A helical surface that mixes small greasy patches with exposed glutamates poses an awkward chemical problem: a binder has to cover the hydrophobic parts without stranding the charges away from water or a partner. The site here was such a surface, on an HTH marR-type domain-containing protein from Alteromonadaceae, and the binder was a nanobody.

Target sequence: MVVGDFGKLIALVRNLMMAKLDDALKAYDLTSSQYGVLKTIVESKADTLATLCETMQHDKGAMSRILSRMEEKSLIVRKPCPDDGRAFKLALSDKALALYPQTVELVEEIYGQALKGAEPAEREQFFSVLEKCRDNLS

Starting nanobody: QVQLVESGGGLVQAGGSLRLSCVVSGSTLSRNIFGWYRQAPGKQRELVAAILRGDFALYVDSVKGRFTISKDNAKKTVYLQMNSLKPEDTADYFCNLIGGRGRGDDVWGQGTQVTVSS

In silico complex, binder last:
């Protein structure tokens, strides 16, 4: 493997993993993109269209469509901002709060399958390199 | 076998506080997701709070800002600190694993009763 293969391999692994996640998440009526939004709201406390797009490095139009579908599925709710009665922030619905922890287990099981055959030290080095890539490109 | 023993419930006046404990045996806290649930008379058991890996905590709206879920890995104990208690919080409280790996187990302890008087 050479450095020139980096972008292609990352894209291929991402696409394969997204397909596996989509299939597994069907049982919860979720897509991998919708799961990603829930995770970002929970872990990064990003709760507006703007902050979600920035955090996830996602196109605003595409994110808006994802959020609309999530509202239709009763996965997220809009809450009035205390400072501005016309502004809204996003939160997980009670439905999403009940199912999200189980989906975390499912998603992490798939990540474990993807890393199968990698020794613990090899996994640690892999994560370390990914974190450096994230930091260098931020 | 995972075993869960809840304690710390009791009778308390509105506005008061209680701390529930859940001692877990047969599993590790650090690798599992835990939730506190409650069941009022005639109602379905509902999730109240969850603690995910990385200590991310989730709360339903009715308890947010009043309840705090936490864990102590050394003591194998999951806690629920309940402040500013309301009569609506009256229920049997249970802890449980959420999404156990490779199992379909639905293991529940006896629970601990919380009664909040006016």
């Amino acid at each position: 493997m050479v450095v020139g293969d980096f972008g292609k391999l990352i894209a291929l692994v991402r696409n394969l993993m997204m397909a596996k996640l989509d299939d597994a998440l069907k049982a919860y009526d979720l897509t991998s993109s919708q799961y990603g939004v829930l995770k970002t709201i929970v872990e990064s406390k990003a709760d507006t269209l703007a902050t979600l797009c920035e955090t996830m490095q996602h196109d605003k139009g595409a994110m808006s469509r994802i959020l609309s579908r999530m509202e239709e599925k009763s996965l997220i709710v809009r809450k009035p901002c205390p400072d501005d009665g016309r502004a809204f922030k996003l939160a997980l619905s009670d439905k999403a709060l009940a199912l999200y922890p189980q989906t975390v287990e499912l998603v992490e099981e798939i990540y474990g399958q993807a890393l199968k055959g990698a020794e613990p030290a090899e996994r640690e080095q892999f994560f370390s390199v990914l974190e450096k890539c994230r930091d260098n490109l931020s | 076998q995972v075993q869960l023993v809840e304690s710390g419930g009791g009778l308390v006046q509105a506005g008061g506080s209680l701390r529930l404990s859940c001692v877990v045996s047969g599993s590790t806290l650090s690798r599992n997701i835990f939730g506190w649930y409650r069941q009022a008379p005639g109602k379905q058991r509902e999730l109240v709070a969850a603690i995910l890996r990385g200590d991310f905590a989730l709360y339903v709206d009715s308890v947010k800002g009043r309840f705090t879920i936490s864990k102590d890995n050394a003591k194998k104990t999951v806690y629920l600190q309940m402040n500013s208690l309301k009569p609506e919080d009256t229920a049997d409280y249970f802890c449980n694993l959420i999404g156990g790996r490779g199992r379909g187990d639905d293991v529940w302890g006896q629970g601990t009763q919380v009664t909040v008087s006016s």

All structures and binding effects were computed, with nothing measured in the lab. Numbering runs sequentially along each chain and follows no antibody scheme. Each trial made substitutions in the baseline, the best nanobody up to that point, and was compared with it.

## Trial 1: I33->F + I98->V

The binder's I33, in CDR1, rested against target V104 and E105, while I98, in CDR3, met target P101 and Q102. The pair of substitutions was disfavored by the calculation. The variant could not be placed reliably, so neither the added bulk nor the trimmed side chain could be blamed.

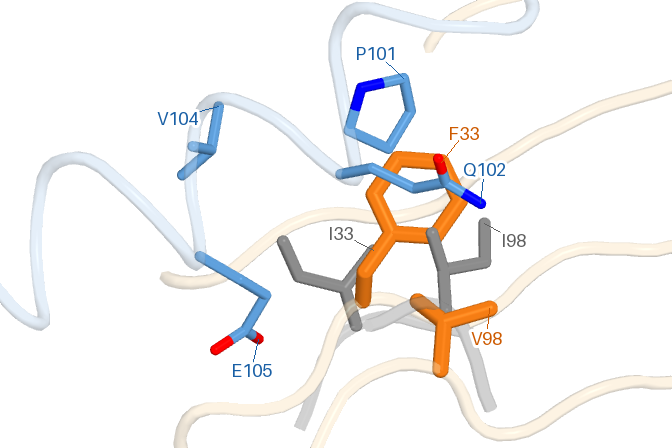
I33->F + I98->V laid onto the earlier pose near target P101, Q102, V104 and E105, with old side chains gray, new ones orange and target residues blue. Here and below, any dashes link polar atoms that lie close in one sampled model; some don't hold up in repeat predictions, and the text doesn't count them.

## Trial 2: R53->S

In CDR2, R53 formed salt bridges with target E105 and E108. The serine variant was a poorer predicted binder, with no dependable pose. A short, neutral side chain probably could not replace arginine's reach and charge beside these glutamates.

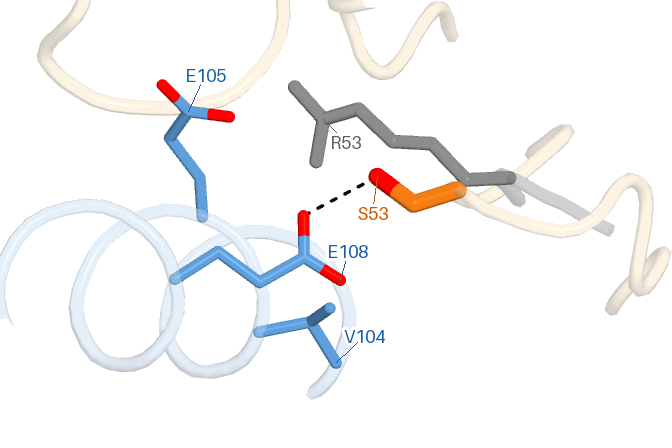
R53->S beside target V104, E105 and E108.

## Trial 3: G99->T

The binder's G99, in CDR3, only grazed target Q102 and E105. The predicted effect was positive, and T99 entered the baseline. Threonine made the same faint contacts, so these did not explain the gain; it may have restrained a flexible loop.

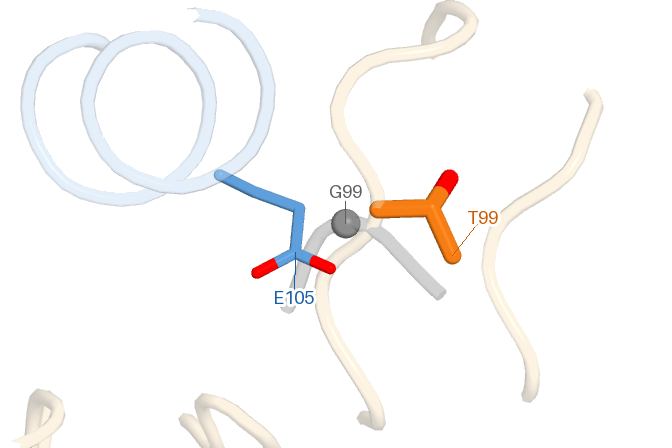
G99->T near target E105.

## Trial 4: R53->N + I98->L

This trial replaced the arginine paired with target E105 and E108, along with the isoleucine against target P101 and Q102. It was computed to be strongly unfavorable, and no trustworthy pose emerged. Losing the positive charge again was a plausible cause, though leucine's different branching could have contributed.

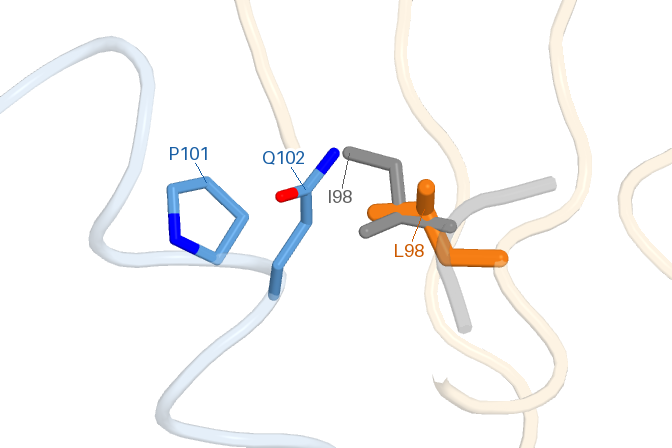
I98->L beside target P101 and Q102.

## Trial 5: L52->H + T99->N

L52, in CDR2, lay against target Y100 and P101, while the binder's T99 skimmed target Q102 and E105. The variant was a much poorer predicted binder, and its placement was uncertain. Polar histidine may have suited those two rings less well than leucine, but its effect was not isolated.

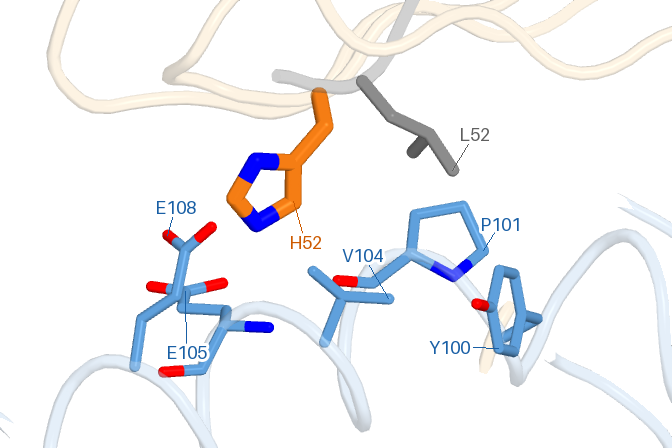
L52->H among target Y100, P101, V104, E105 and E108.

## Trial 6: F56->I + G100->S

F56, in CDR2, leaned on target E43, and G100, in CDR3, made a backbone hydrogen bond to target Y28. The calculation favored the pair, and both were carried forward.

Both contacts survived, and the binder's S100 also packed against target E105 and L106 and hydrogen-bonded to E109, although binder R53 stopped packing against E108. A hydroxyl meeting a carboxylate offered a likely explanation, but I56 may have shared the credit.

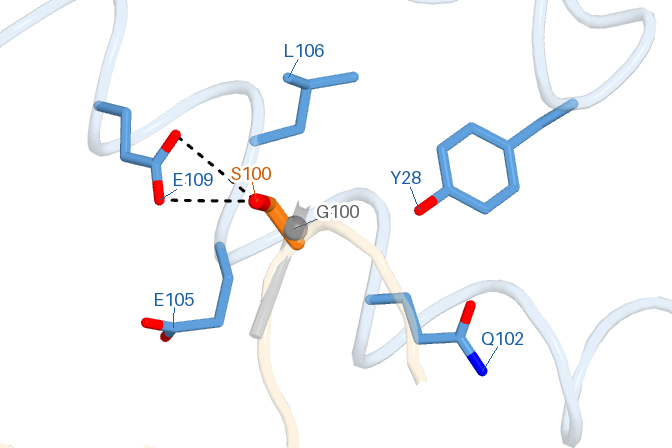
G100->S among target Y28, E105, L106 and E109.

## Trial 7: L58->W

L58, in CDR2, sat in a hydrophobic patch formed by target V42, L97, Y100 and P101. The predicted effect was strongly negative. There was no reliable pose to inspect, but tryptophan was probably too large for the space that leucine filled.

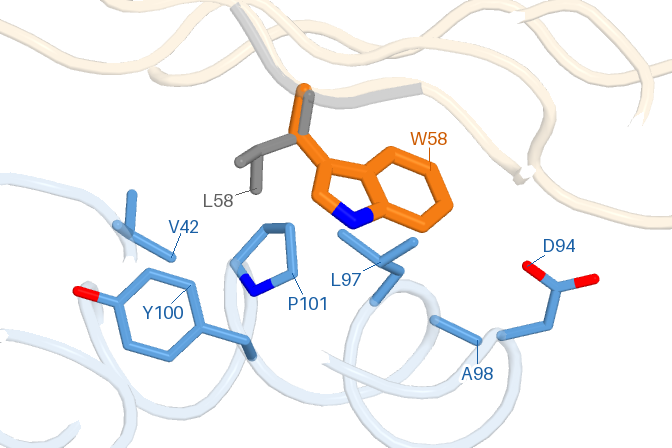
L58->W laid onto the earlier pose near target V42, L97, Y100 and P101.

## Trial 8: I33->L + R101->F

The binder's I33 now rested on target E105, and R101, in CDR3, brushed target Y28 and Q102. The calculation strongly disfavored the combination. Yet L33 touched target V104 and E105, and F101 gained packing and a backbone hydrogen bond with target Y28. These added contacts did not account for the result.

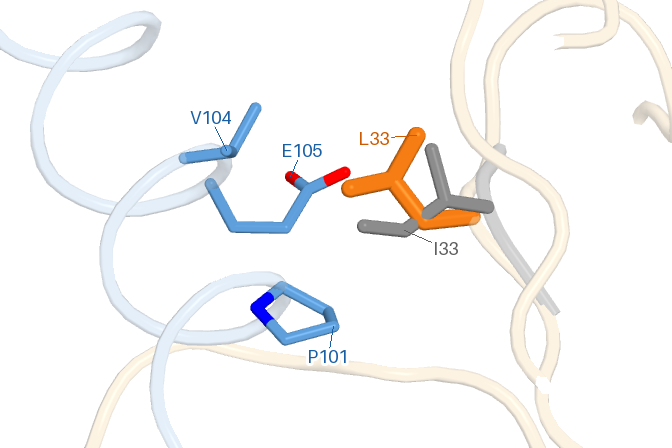
I33->L beside target P101, V104 and E105.

## Trial 9: I98->V + T99->R

In CDR3, I98 contacted target P101 and Q102, while T99 lay at the fringe of target Q102 and E105. Predicted binding was essentially unchanged, and the baseline stayed. Both new residues kept the old contacts. Valine's apparent tolerance here suggested that I33->F had been the larger problem in trial 1.

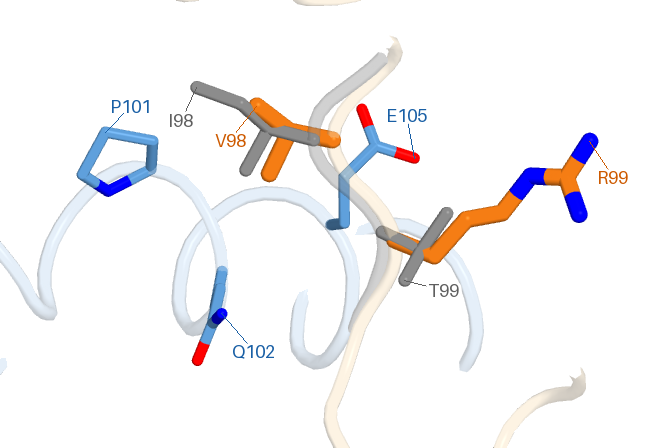
I98->V + T99->R near target P101, Q102 and E105.

## Trial 10: I56->K + S100->Q

The binder's I56 touched target E43, and its S100 engaged target Y28, E105, L106 and E109. The computed effect was neutral, so neither substitution was kept.

K56 packed against target V42 and hydrogen-bonded to its backbone. Q100 lost the backbone bond to target Y28 but retained the packing and the E109 hydrogen bond, suggesting that an amide could stand in for the hydroxyl.

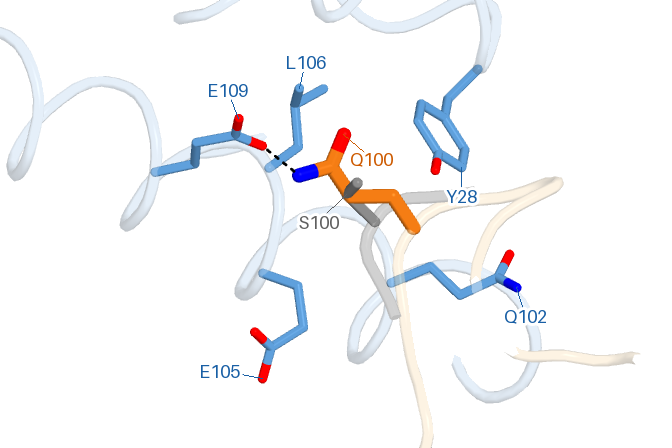
S100->Q among target Y28, E105, L106 and E109.

## Trial 11: T99->R + G102->R

Both CDR3 residues made only glancing contact, T99 with target Q102 and E105, and G102 with target Q102. The variant was a better predicted binder and became the baseline.

R99 remained peripheral, but R102 packed against target L106, and framework L47 reached target L97. The new packing and extra positive charge near an acidic helix may both have helped. Trial 9 hinted that R102 mattered more, though it was never tested alone.

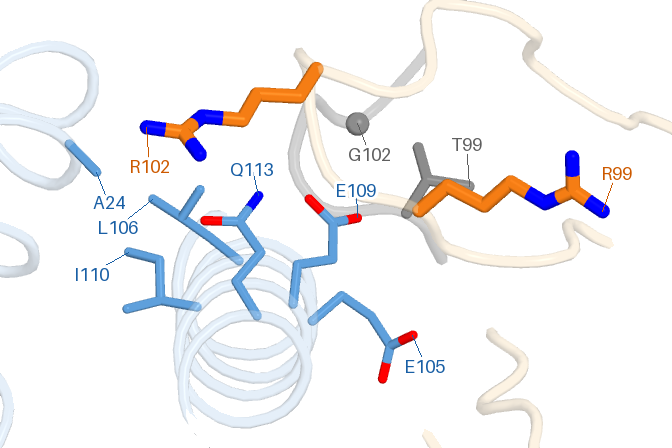
T99->R + G102->R near target E105, L106, E109 and I110, with the old binder laid onto the new pose.

## Trial 12: S100->M

The binder's S100 nestled against target E105 and L106 and hydrogen-bonded to E109. Methionine was computed to be unfavorable. It touched all three and made a backbone bond to target Y28, but lost the E109 hydrogen bond. Binder R101 also lost the hydrogen bonds it had by then formed with target A27 and Y28. Greasy contact apparently could not repay these polar losses.

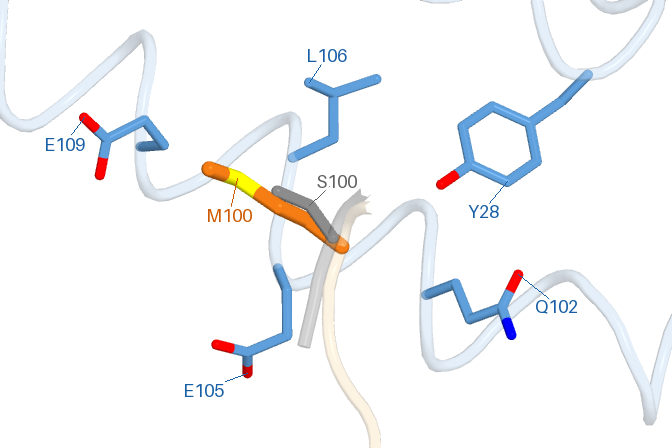
S100->M beside target Y28, E105, L106 and E109.

## Trial 13: R99->L + S100->Y

In the baseline, R99 scarcely reached target Q102 and E105, while S100 held its bond to target E109. The predicted effect was negative. L99 grazed only Q102, and the new tyrosine lay against target E105, L106 and E109 without a hydrogen bond. Binder R101 again lost its bonds. Tyrosine may have carried its hydroxyl too far out, though the lost arginine could also have mattered.

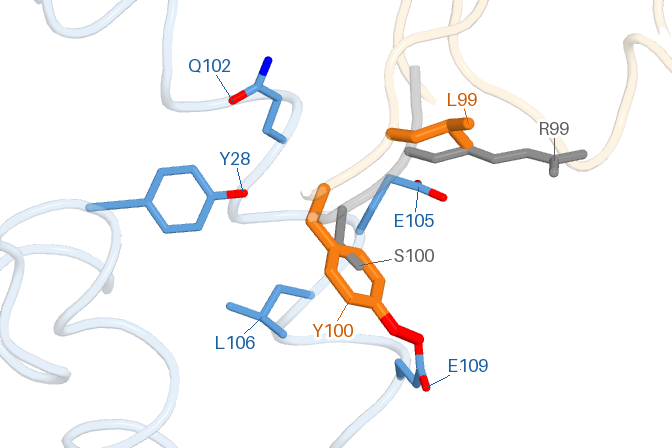
R99->L + S100->Y near target Q102, E105, L106 and E109.

## Trial 14: A50->K + S100->M

A50, in CDR2, lightly touched target P101, and the binder's S100 was bonded to target E109. This variant was a far poorer predicted binder and could not be positioned with confidence. Since methionine alone had cost less, lysine probably added harm by crowding a long, charged side chain against the proline.

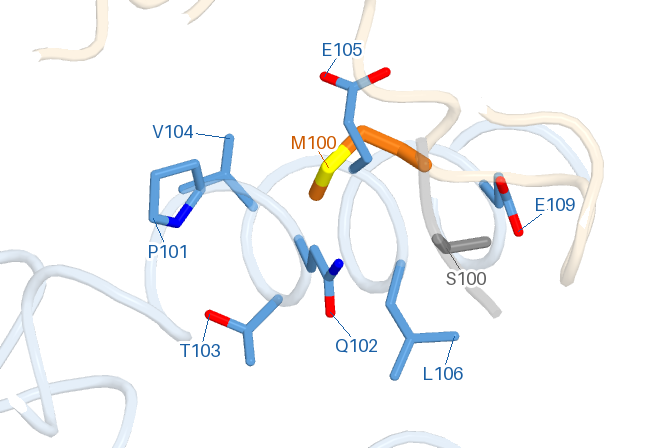
S100->M laid onto the earlier pose near target E105, L106 and E109.

## Trial 15: I56->R + R102->P

The binder's I56 rested on target E43, and its R102 on target L106. The pair was disfavored by the calculation. R56 contacted target V42 and E43 and bonded to the V42 backbone, but P102 had no stable contact and binder R101 lost its hydrogen bonds. Proline may have distorted CDR3 as well as removing a charge.

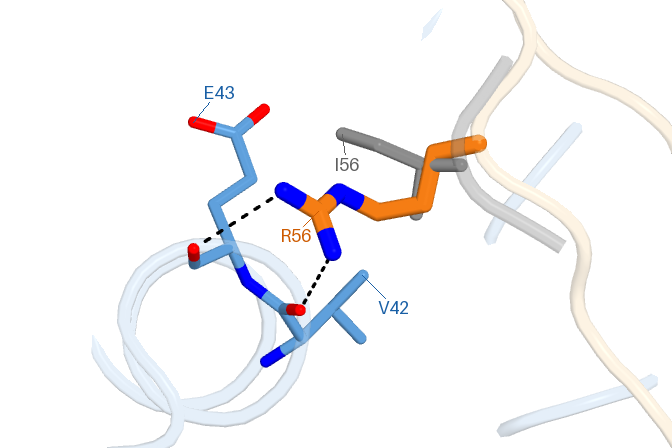
I56->R beside target V42 and E43.

## Trial 16: S100->T

This substitution added a methyl group to the serine that touched target E105 and L106 and bonded to E109. It was computed to be unfavorable. Threonine kept the packing but lost the hydrogen bond, perhaps because branching turned its hydroxyl away.

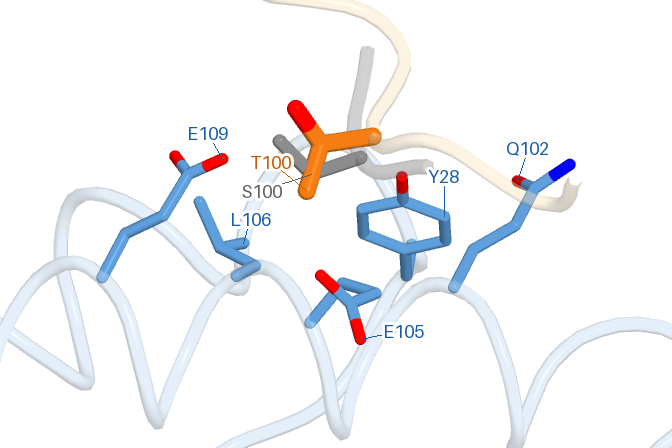
S100->T among target Y28, E105, L106 and E109.

## Trial 17: Y59->F

Y59, in CDR2, made marginal contact with target L97. Predicted binding stayed about the same, and tyrosine was retained. Phenylalanine was equally peripheral, suggesting that the hydroxyl contributed little.

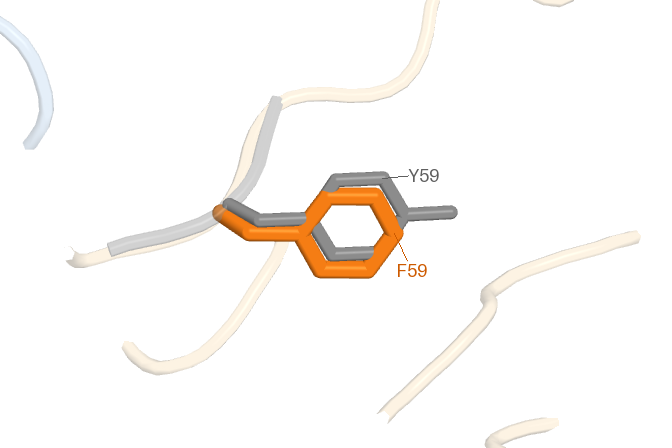
Y59->F, with no target residue close enough to be drawn.

## What this target wants

The best design came from trial 11 and carried F56->I + G99->R + G100->S + G102->R relative to the start. It was a far better predicted binder than the starting nanobody, although confidence in its modelled interface was only moderate.

Final nanobody: QVQLVESGGGLVQAGGSLRLSCVVSGSTLSRNIFGWYRQAPGKQRELVAAILRGDIALYVDSVKGRFTISKDNAKKTVYLQMNSLKPEDTADYFCNLIRSRRRGDDVWGQGTQVTVSS

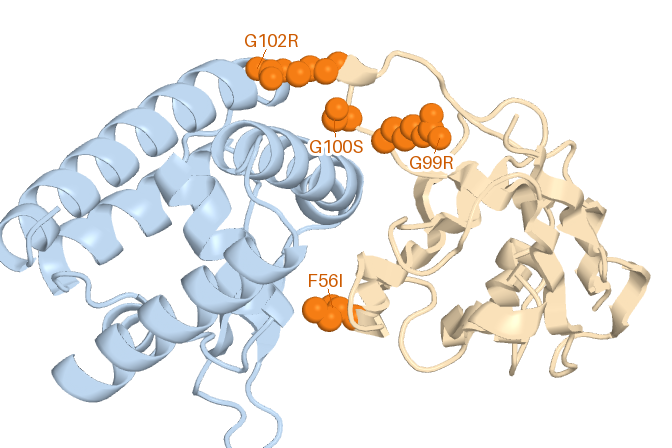
The final complex, with the target pale blue, the binder pale orange and side chains that differ from the start as orange spheres.

The predictions favored a core of medium-sized aliphatic side chains, with binder I33, L52 and I98 around target P101, and L47 and L58 on target L97. Around that core, they favored partners for the target's charges: binder R53 with E105, framework D61 with K79, and an unhindered hydrogen-bond donor at position 100 for E109, namely serine or possibly glutamine. In CDR3, R101 engaged target A27 and Y28, and R102 covered target L106. Binder positions 56, 59 and 99 appeared more forgiving, although threonine beat glycine at 99.

The calculations argued against losing the binder's R53, placing tryptophan at 58, or using methionine or threonine at 100. Less directly, paired substitutions cautioned against lysine at 50, histidine at 52, tyrosine at 100, proline at 102 and changes to I33 or R101. Overall, they favored a snug hydrophobic center ringed by well-aimed polar groups.